# Editing a minibinder against an Acidobacteriota phosphate transport regulator

The target is a phosphate transport regulator from Acidobacteriota: MFNFLPREEQYFALFTRMTSYISDAANVLVKMFAHPDGNYEEYVQRIKNIEHECDNLTHNISTKLNKSFITPFDREDIYLMSSALDDIVDLIDDVARAMMMYNIHESTPHARKFAEVIQKMAIELHEIVSMLEHPKGLTPRLVELHRLENEGDDTYHAAIAELFRNATDPLTVIKWKDIYEKLEAAVDRCENVANIIESVIIKHT

The starting binder is a 73-residue minibinder: NEEIKKILDILKEIQKLLSDPDFVNKLFDIIFKAGGLSKSNESKYFFDFADIVDDILDILQILIEILEEILSQ

This is the structural model for those sequences.
Amino acid sequence: MFNFLPREEQYFALFTRMTSYISDAANVLVKMFAHPDGNYEEYVQRIKNIEHECDNLTHNISTKLNKSFITPFDREDIYLMSSALDDIVDLIDDVARAMMMYNIHESTPHARKFAEVIQKMAIELHEIVSMLEHPKGLTPRLVELHRLENEGDDTYHAAIAELFRNATDPLTVIKWKDIYEKLEAAVDRCENVANIIESVIIKHT
Amino acid sequence: NEEIKKILDILKEIQKLLSDPDFVNKLFDIIFKAGGLSKSNESKYFFDFADIVDDILDILQILIEILEEILSQ
Repeated sequence: MFNFLPREEQYFALFTRMTSYISDAANVLVKMFAHPDGNYEEYVQRIKNIEHECDNLTHNISTKLNKSFITPFDREDIYLMSSALDDIVDLIDDVARAMMMYNIHESTPHARKFAEVIQKMAIELHEIVSMLEHPKGLTPRLVELHRLENEGDDTYHAAIAELFRNATDPLTVIKWKDIYEKLEAAVDRCENVANIIESVIIKHT
Repeated sequence: NEEIKKILDILKEIQKLLSDPDFVNKLFDIIFKAGGLSKSNESKYFFDFADIVDDILDILQILIEILEEILSQ
């Protein structure tokens, strides 16, 4: 008689799905900021729906952990990773909601650049998550994520400087300063999540 | 027995594919789109699919262990 303990391989597939939600949200954000008519309502709703799906998946992972006998790595790391990945989608959703809340019907070149940076970072996060079980080629991905974070930081400083130099309406400054801060926070969170994933990979190698 | 070894090799290859998170996600995308399922509740369908894959992997592991035991005799 053999002795069998279930392998919980689905966690790796679930994390990979979460990076797909991040990519989906980032893609919609890029399309929204590129849209010439400023009719953002459909894009905001699409991002909200993606956030709901990602949040549901995060809850399902938490429920599964409460029932799991064996996990592929530390339960605290599984919670940390699922929460960290979900946070990125939450931040993208925060930007989209803020655009509607502030009644903003246009984008800026800096906002479009931010969305493209986030989109590229989502691709790199997907690759890193794919390496959770069998890490190979992690360093080039982390180098690219750091480069993208620097690009986001440069975009942020340029955007804020231009905003204060050119705007005469204080409400416009308040609105766009907040939008740029949220976008920069999303970029920062992408790199922070990559560092969390690297730590988990090293801990379990 | 060469037939048992060939079957064992096939089972291990299937196990390798289903243990690949990218393969599982791509397979789901093909099935989900082919099935015409609503994008609402996609995360629930994926969660259930991942459970099914995990169950298949459990069965594969049992079969592999049985065949390896037979070969060791």

Every structure and outcome here is a computer prediction, with nothing measured in a laboratory.

## 1. Positions 51 and 54

Binder D51 hydrogen-bonds to target Q10, while D54 touches target E9 and Q10 and sits near the like-charged E8. Does changing D to E at positions 51 and 54 reduce binding?

No, predicted binding increases, and this variant becomes the current lead. Both glutamates form salt bridges with target K64, probably thanks to their extra length, and binder D55 and D58 now pair with target R7.

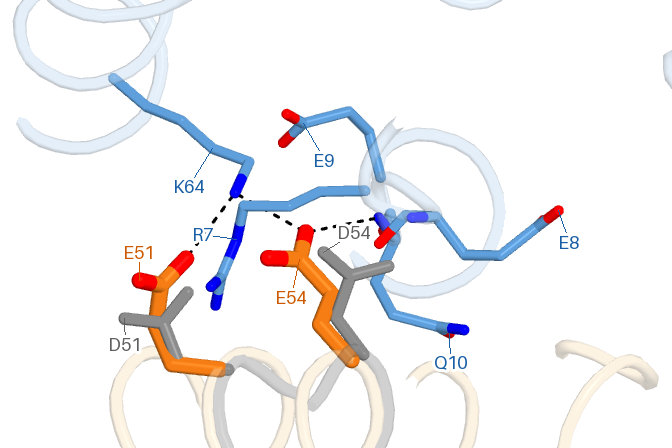
D to E at positions 51 and 54 near target R7, E8, E9, Q10 and K64, with old side chains gray, new ones orange and target residues blue. The close-ups each come from a single predicted structure, whose polar contacts are dashed; the text follows the consensus of the predictions, so the two can differ.

## 2. Positions 46 and 47

Binder F46 lies against target A13, L14 and R17, and F47 against target L14, L57, N60 and K64. Is F to Y at both positions harmful or helpful?

Very harmful in the prediction, which finds no reliable complex. The added hydroxyls may fit poorly on this partly hydrophobic patch.

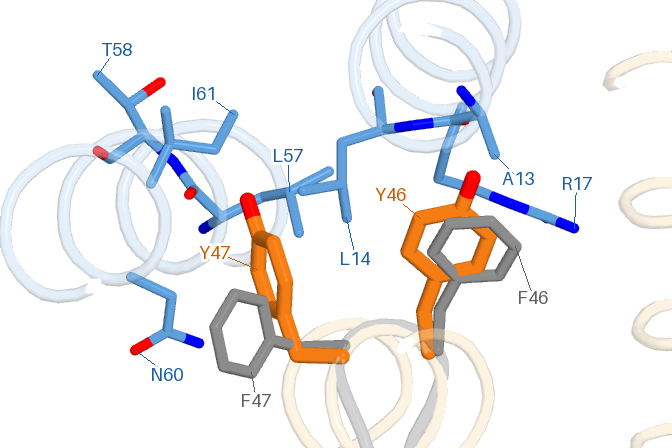
F to Y at positions 46 and 47, overlaid on the lead's pose, near target A13, L14, R17 and L57.

## 3. Positions 54 and 57

Binder E54 contacts target E8 through Q10 and pairs with K64, while binder L57 only grazes Q10. Is binding diminished with E to T at position 54 and L to Q at position 57?

No, predicted binding is about the same, and the lead stays. T54 rests on target R7 and Q57 on target P6, perhaps offsetting the lost salt bridge.

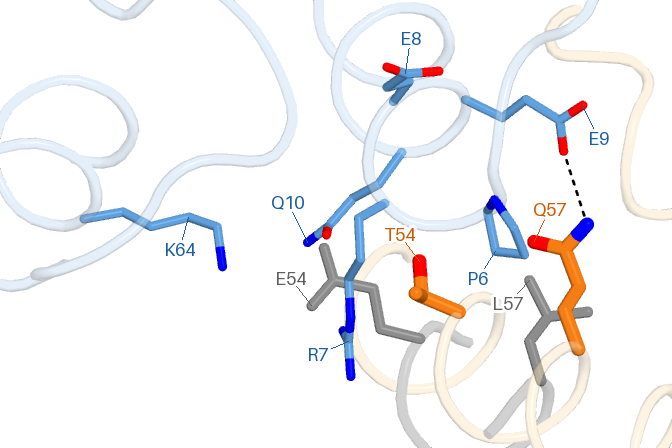
E to T at position 54 and L to Q at position 57, near target P6 through Q10 and K64.

## 4. Positions 22 and 28

In the binder's second helix, D22 hydrogen-bonds to target H126 and S130, and F28 leans on target R17. Do D to P at position 22 and F to V at position 28 reduce binding?

Yes, predicted binding falls sharply, with no dependable placement. Proline cannot make those hydrogen bonds and valine may not reach R17, so either could be responsible.

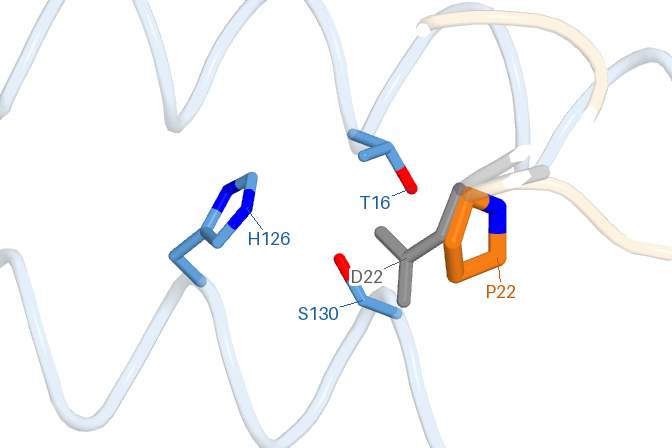
D to P at position 22, near target T16, H126 and S130.

## 5. Positions 43 and 65

Binder S43 nestles against target Y21 and hydrogen-bonds to E53, while binder E65 brushes target L5. Are S to A at position 43 and E to Q at position 65 harmful or helpful?

Neither; the prediction is roughly neutral, and the lead stays. A43 keeps the backbone bond to target E53 and touches target L57, while Q65 makes no lasting contact. The serine hydroxyl appears dispensable.

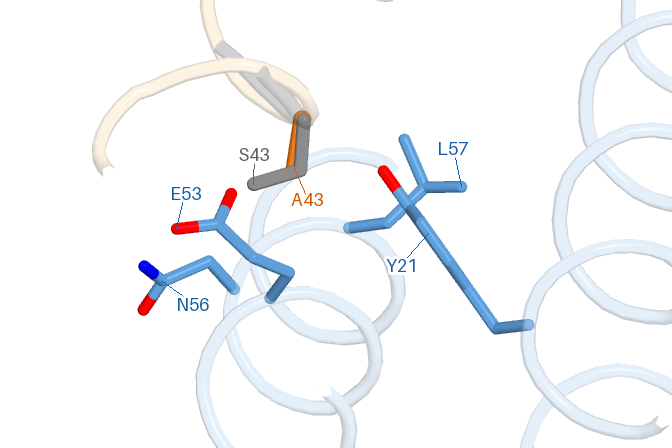
S to A at position 43, near target Y21, E53, N56 and L57.

## 6. Positions 25 and 41

Binder N25 touches target T16 and hydrogen-bonds to R17 and the backbone of A13, while loop residue N41 skims target E53. Is binding diminished with N to L at position 25 and N to Q at position 41?

Yes, greatly in the prediction, and the docking becomes uncertain. Leucine's inability to make side-chain hydrogen bonds is a plausible cause, though the edits are not tested separately.

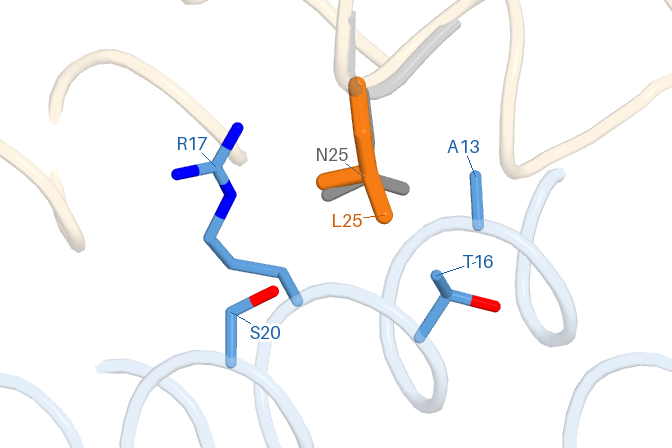
N to L at position 25, overlaid on the lead's pose, near target A13, T16 and R17.

## 7. Positions 22 and 55

Binder D22 bonds to target H126 and S130, and D55 forms a salt bridge with target R7. Do D to E at position 22 and D to N at position 55 reduce binding?

No, predicted binding holds, and the lead is unchanged. E22 keeps the bond to H126, while N55 hardly reaches R7, suggesting that this salt bridge matters little.

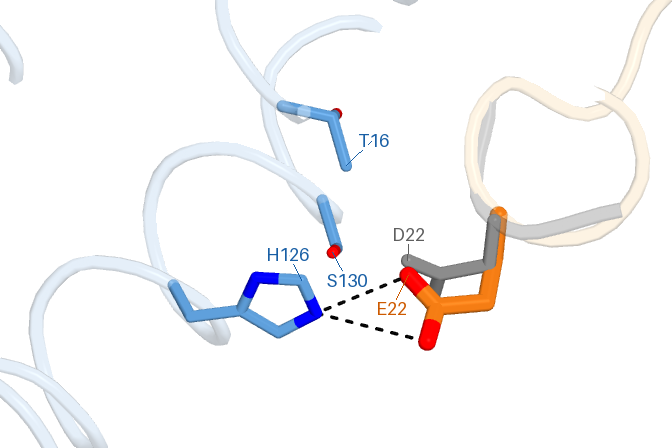
D to E at position 22, near target T16, H126 and S130.

## 8. Positions 42 and 57

Binder E42 pairs with target R17 and hydrogen-bonds to Y21 and E53, while binder L57 grazes target Q10. Are E to D at position 42 and L to K at position 57 harmful or helpful?

Helpful, by prediction, and this variant becomes the current lead. D42 keeps those bonds and also packs against Y21, while K57 forms a salt bridge with target E9. Snugger packing and charge pairing may both contribute.

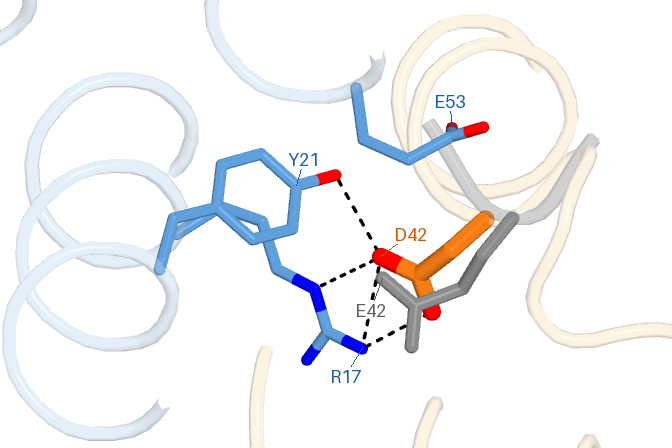
E to D at position 42, near target R17, Y21 and E53.

## 9. Positions 46 and 54

Binder F46 covers target A13, L14 and R17, and E54 now lies against target R7 and Q10. Is binding diminished with F to G at position 46 and E to D at position 54?

Yes, predicted binding drops steeply, leaving no credible arrangement. Glycine removes the ring and destabilizes helices, making it the likelier cause, since the starting design docks with D54.

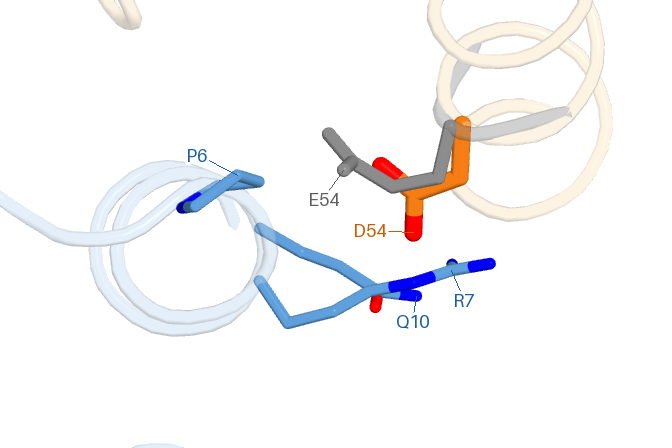
E to D at position 54, overlaid on the lead's pose, near target P6, R7 and Q10.

## 10. Positions 29 and 39

Binder D29 forms a salt bridge with target R17, and loop residue K39 lightly touches target E53. Do D to N at position 29 and K to W at position 39 reduce binding?

Yes, severely in the prediction, which settles on no clear complex. Asparagine gives up the charge facing R17, and tryptophan may crowd the loop.

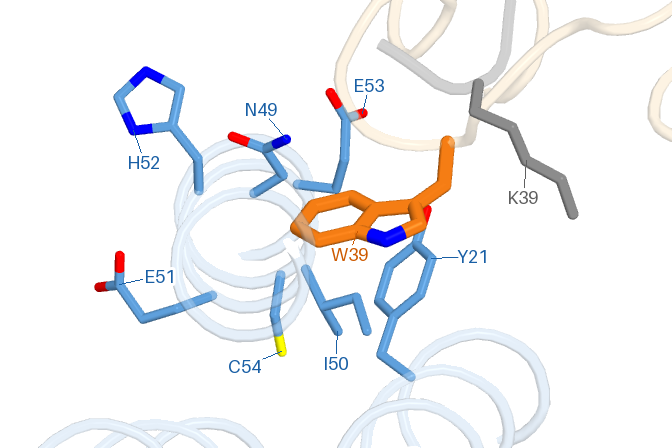
K to W at position 39, overlaid on the lead's pose, near target Y21 and N49 through C54.

## 11. Positions 39 and 51

Binder K39 skims target E53, while E51 hydrogen-bonds to target Q10 and pairs with K64. Are K to R at position 39 and E to D at position 51 harmful or helpful?

Strongly harmful, by prediction, with no trustworthy docking. Aspartate may fall short of K64, but the starting design also has D51, so the contacts do not fully explain this loss.

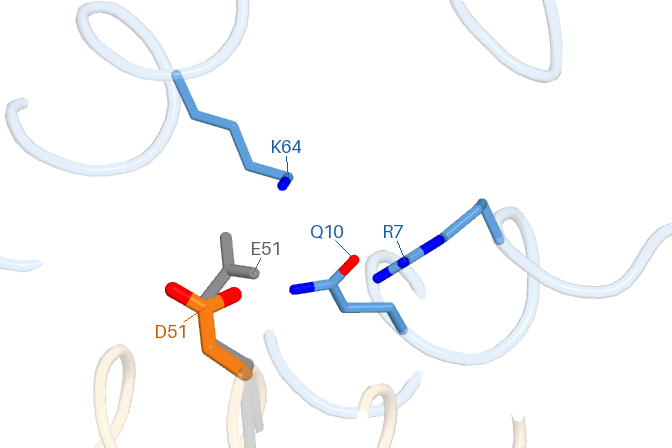
E to D at position 51, overlaid on the lead's pose, near target R7, Q10 and K64.

## 12. Positions 46 and 47

Binder F46 and F47 together cover target L14 and its surroundings. Is binding diminished with F to D at position 46 and F to Y at position 47?

Yes, predicted binding is far weaker, and the placement is unreliable. Burying a charge against A13 and L14 is probably costly, although Y47, also present in variant 2, could share the blame.

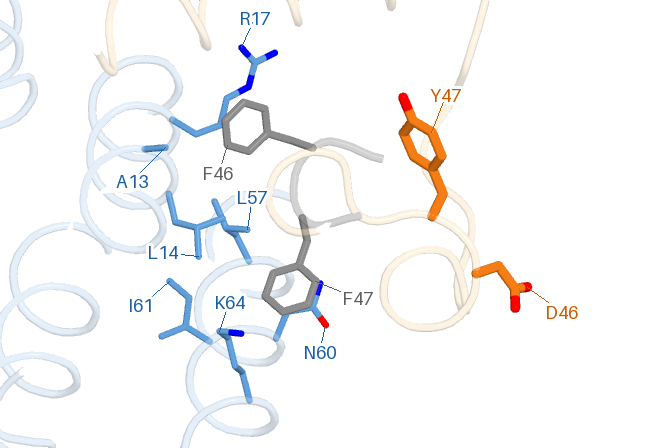
F to D at position 46 and F to Y at position 47, overlaid on the lead's pose, near target A13, L14, R17 and L57.

## 13. Positions 22 and 57

Binder D22 hydrogen-bonds to target H126, and K57 pairs with target E9. Do D to R at position 22 and K to Q at position 57 reduce binding?

No, predicted binding increases, and this variant becomes the current lead. R22 forms a salt bridge with target E127 and a hydrogen bond with S130. Q57 touches target E8 and bonds to Q10, as does the backbone of binder L18. Arginine's reach and charge seem to suit this spot, but either edit could supply the gain.

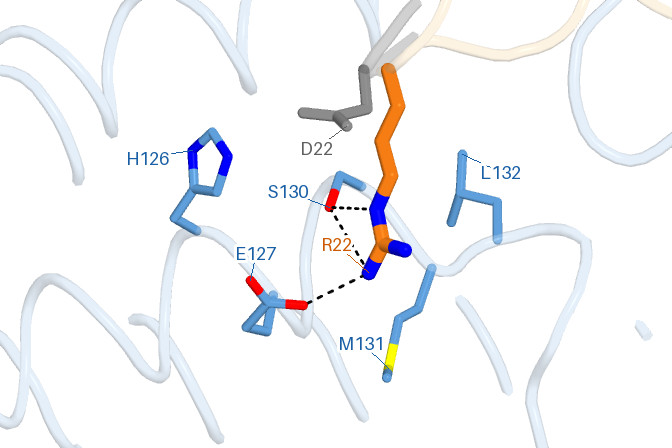
D to R at position 22, near target H126, E127 and S130.

## 14. Positions 15 and 29

Binder Q15 has no consistent target contact, while D29 pairs with target R17. Are Q to L at position 15 and D to G at position 29 harmful or helpful?

Harmful in the prediction, so the lead stays. L15 only brushes target E8, and G29 loses touch with the target. The missing salt bridge is a likely cause, consistent with variant 10.

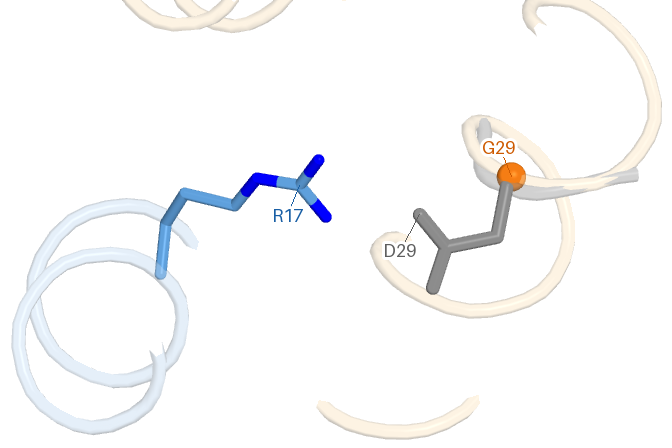
D to G at position 29, near target R17.

## 15. Positions 43 and 54

Binder S43 fits among target Y21, E53 and L57, while E54 contacts target E8 through Q10 and K64. Is binding diminished with S to Q at position 43 and E to L at position 54?

Yes, predicted binding is much weaker, with no convincing complex. Glutamine may be too large where alanine fits, and leucine may suit its polar surroundings poorly.

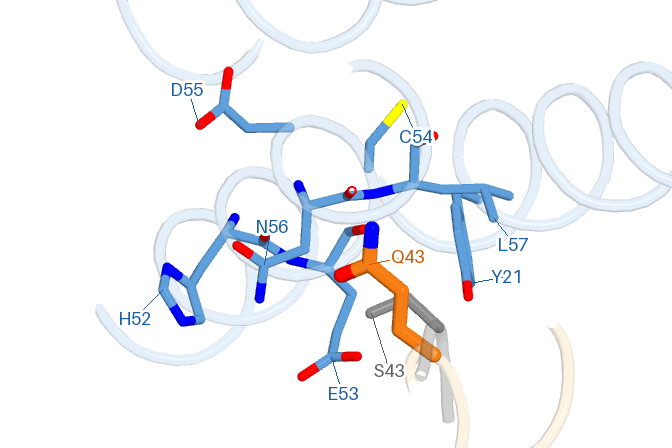
S to Q at position 43, overlaid on the lead's pose, near target Y21, E53 and L57.

## 16. Positions 18 and 25

The backbone of binder L18 bonds to target Q10, and N25 bonds to target A13 and R17. Do L to P at position 18 and N to R at position 25 reduce binding?

Yes, predicted binding falls a long way, and no reliable placement emerges. Proline may distort the first helix, while arginine brings bulk and a like charge next to R17.

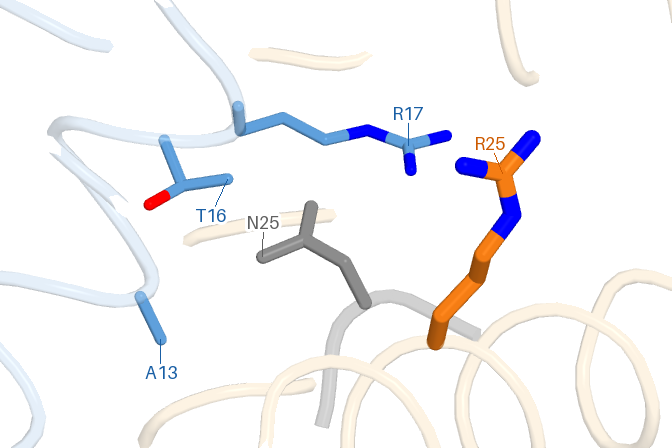
N to R at position 25, overlaid on the lead's pose, near target A13, T16 and R17.

## What does this target want from a binder?

The best design overall is variant 13, which carries R22, D42, E51, E54 and Q57 and is predicted to bind far better than the start: NEEIKKILDILKEIQKLLSDPRFVNKLFDIIFKAGGLSKSNDSKYFFDFAEIVEDIQDILQILIEILEEILSQ

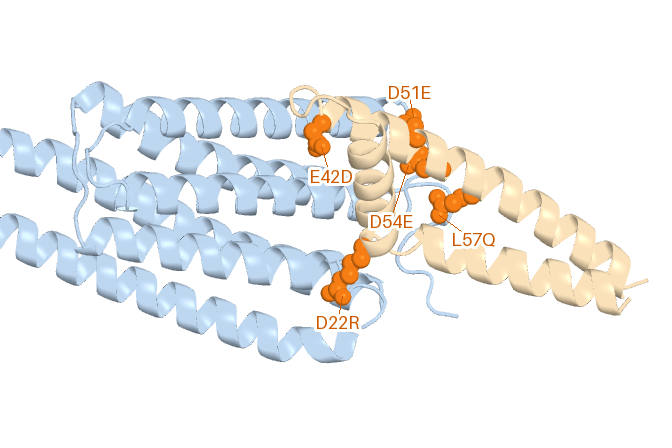
The final complex, with the target pale blue, the binder pale orange and side chains that differ from the start as orange spheres.

Because the edits come in pairs, preferences at single positions are inferences. The predictions favor a hydrophobic center, with binder F46 and F47 over target L14. Beside it, target R17 is met by acidic side chains at binder positions 29 and 42, a hydrogen-bonding asparagine at 25 and a phenylalanine at 28. Binder position 43 appears to need a small residue, serine or alanine, next to target E53.

Toward the edges, the predictions favor glutamates at binder positions 51 and 54 for target K64, arginine at 22 for target E127, and glutamine at 57 for target Q10. Positions 22, 54 and 57 each tolerate several side chains.

The predictions argue against replacing the central phenylalanines or N25, removing the charge at 29, enlarging 43, or putting proline or glycine into the contacting helices. They also suggest caution at loop position 39, where both variants fare badly despite its slight contact.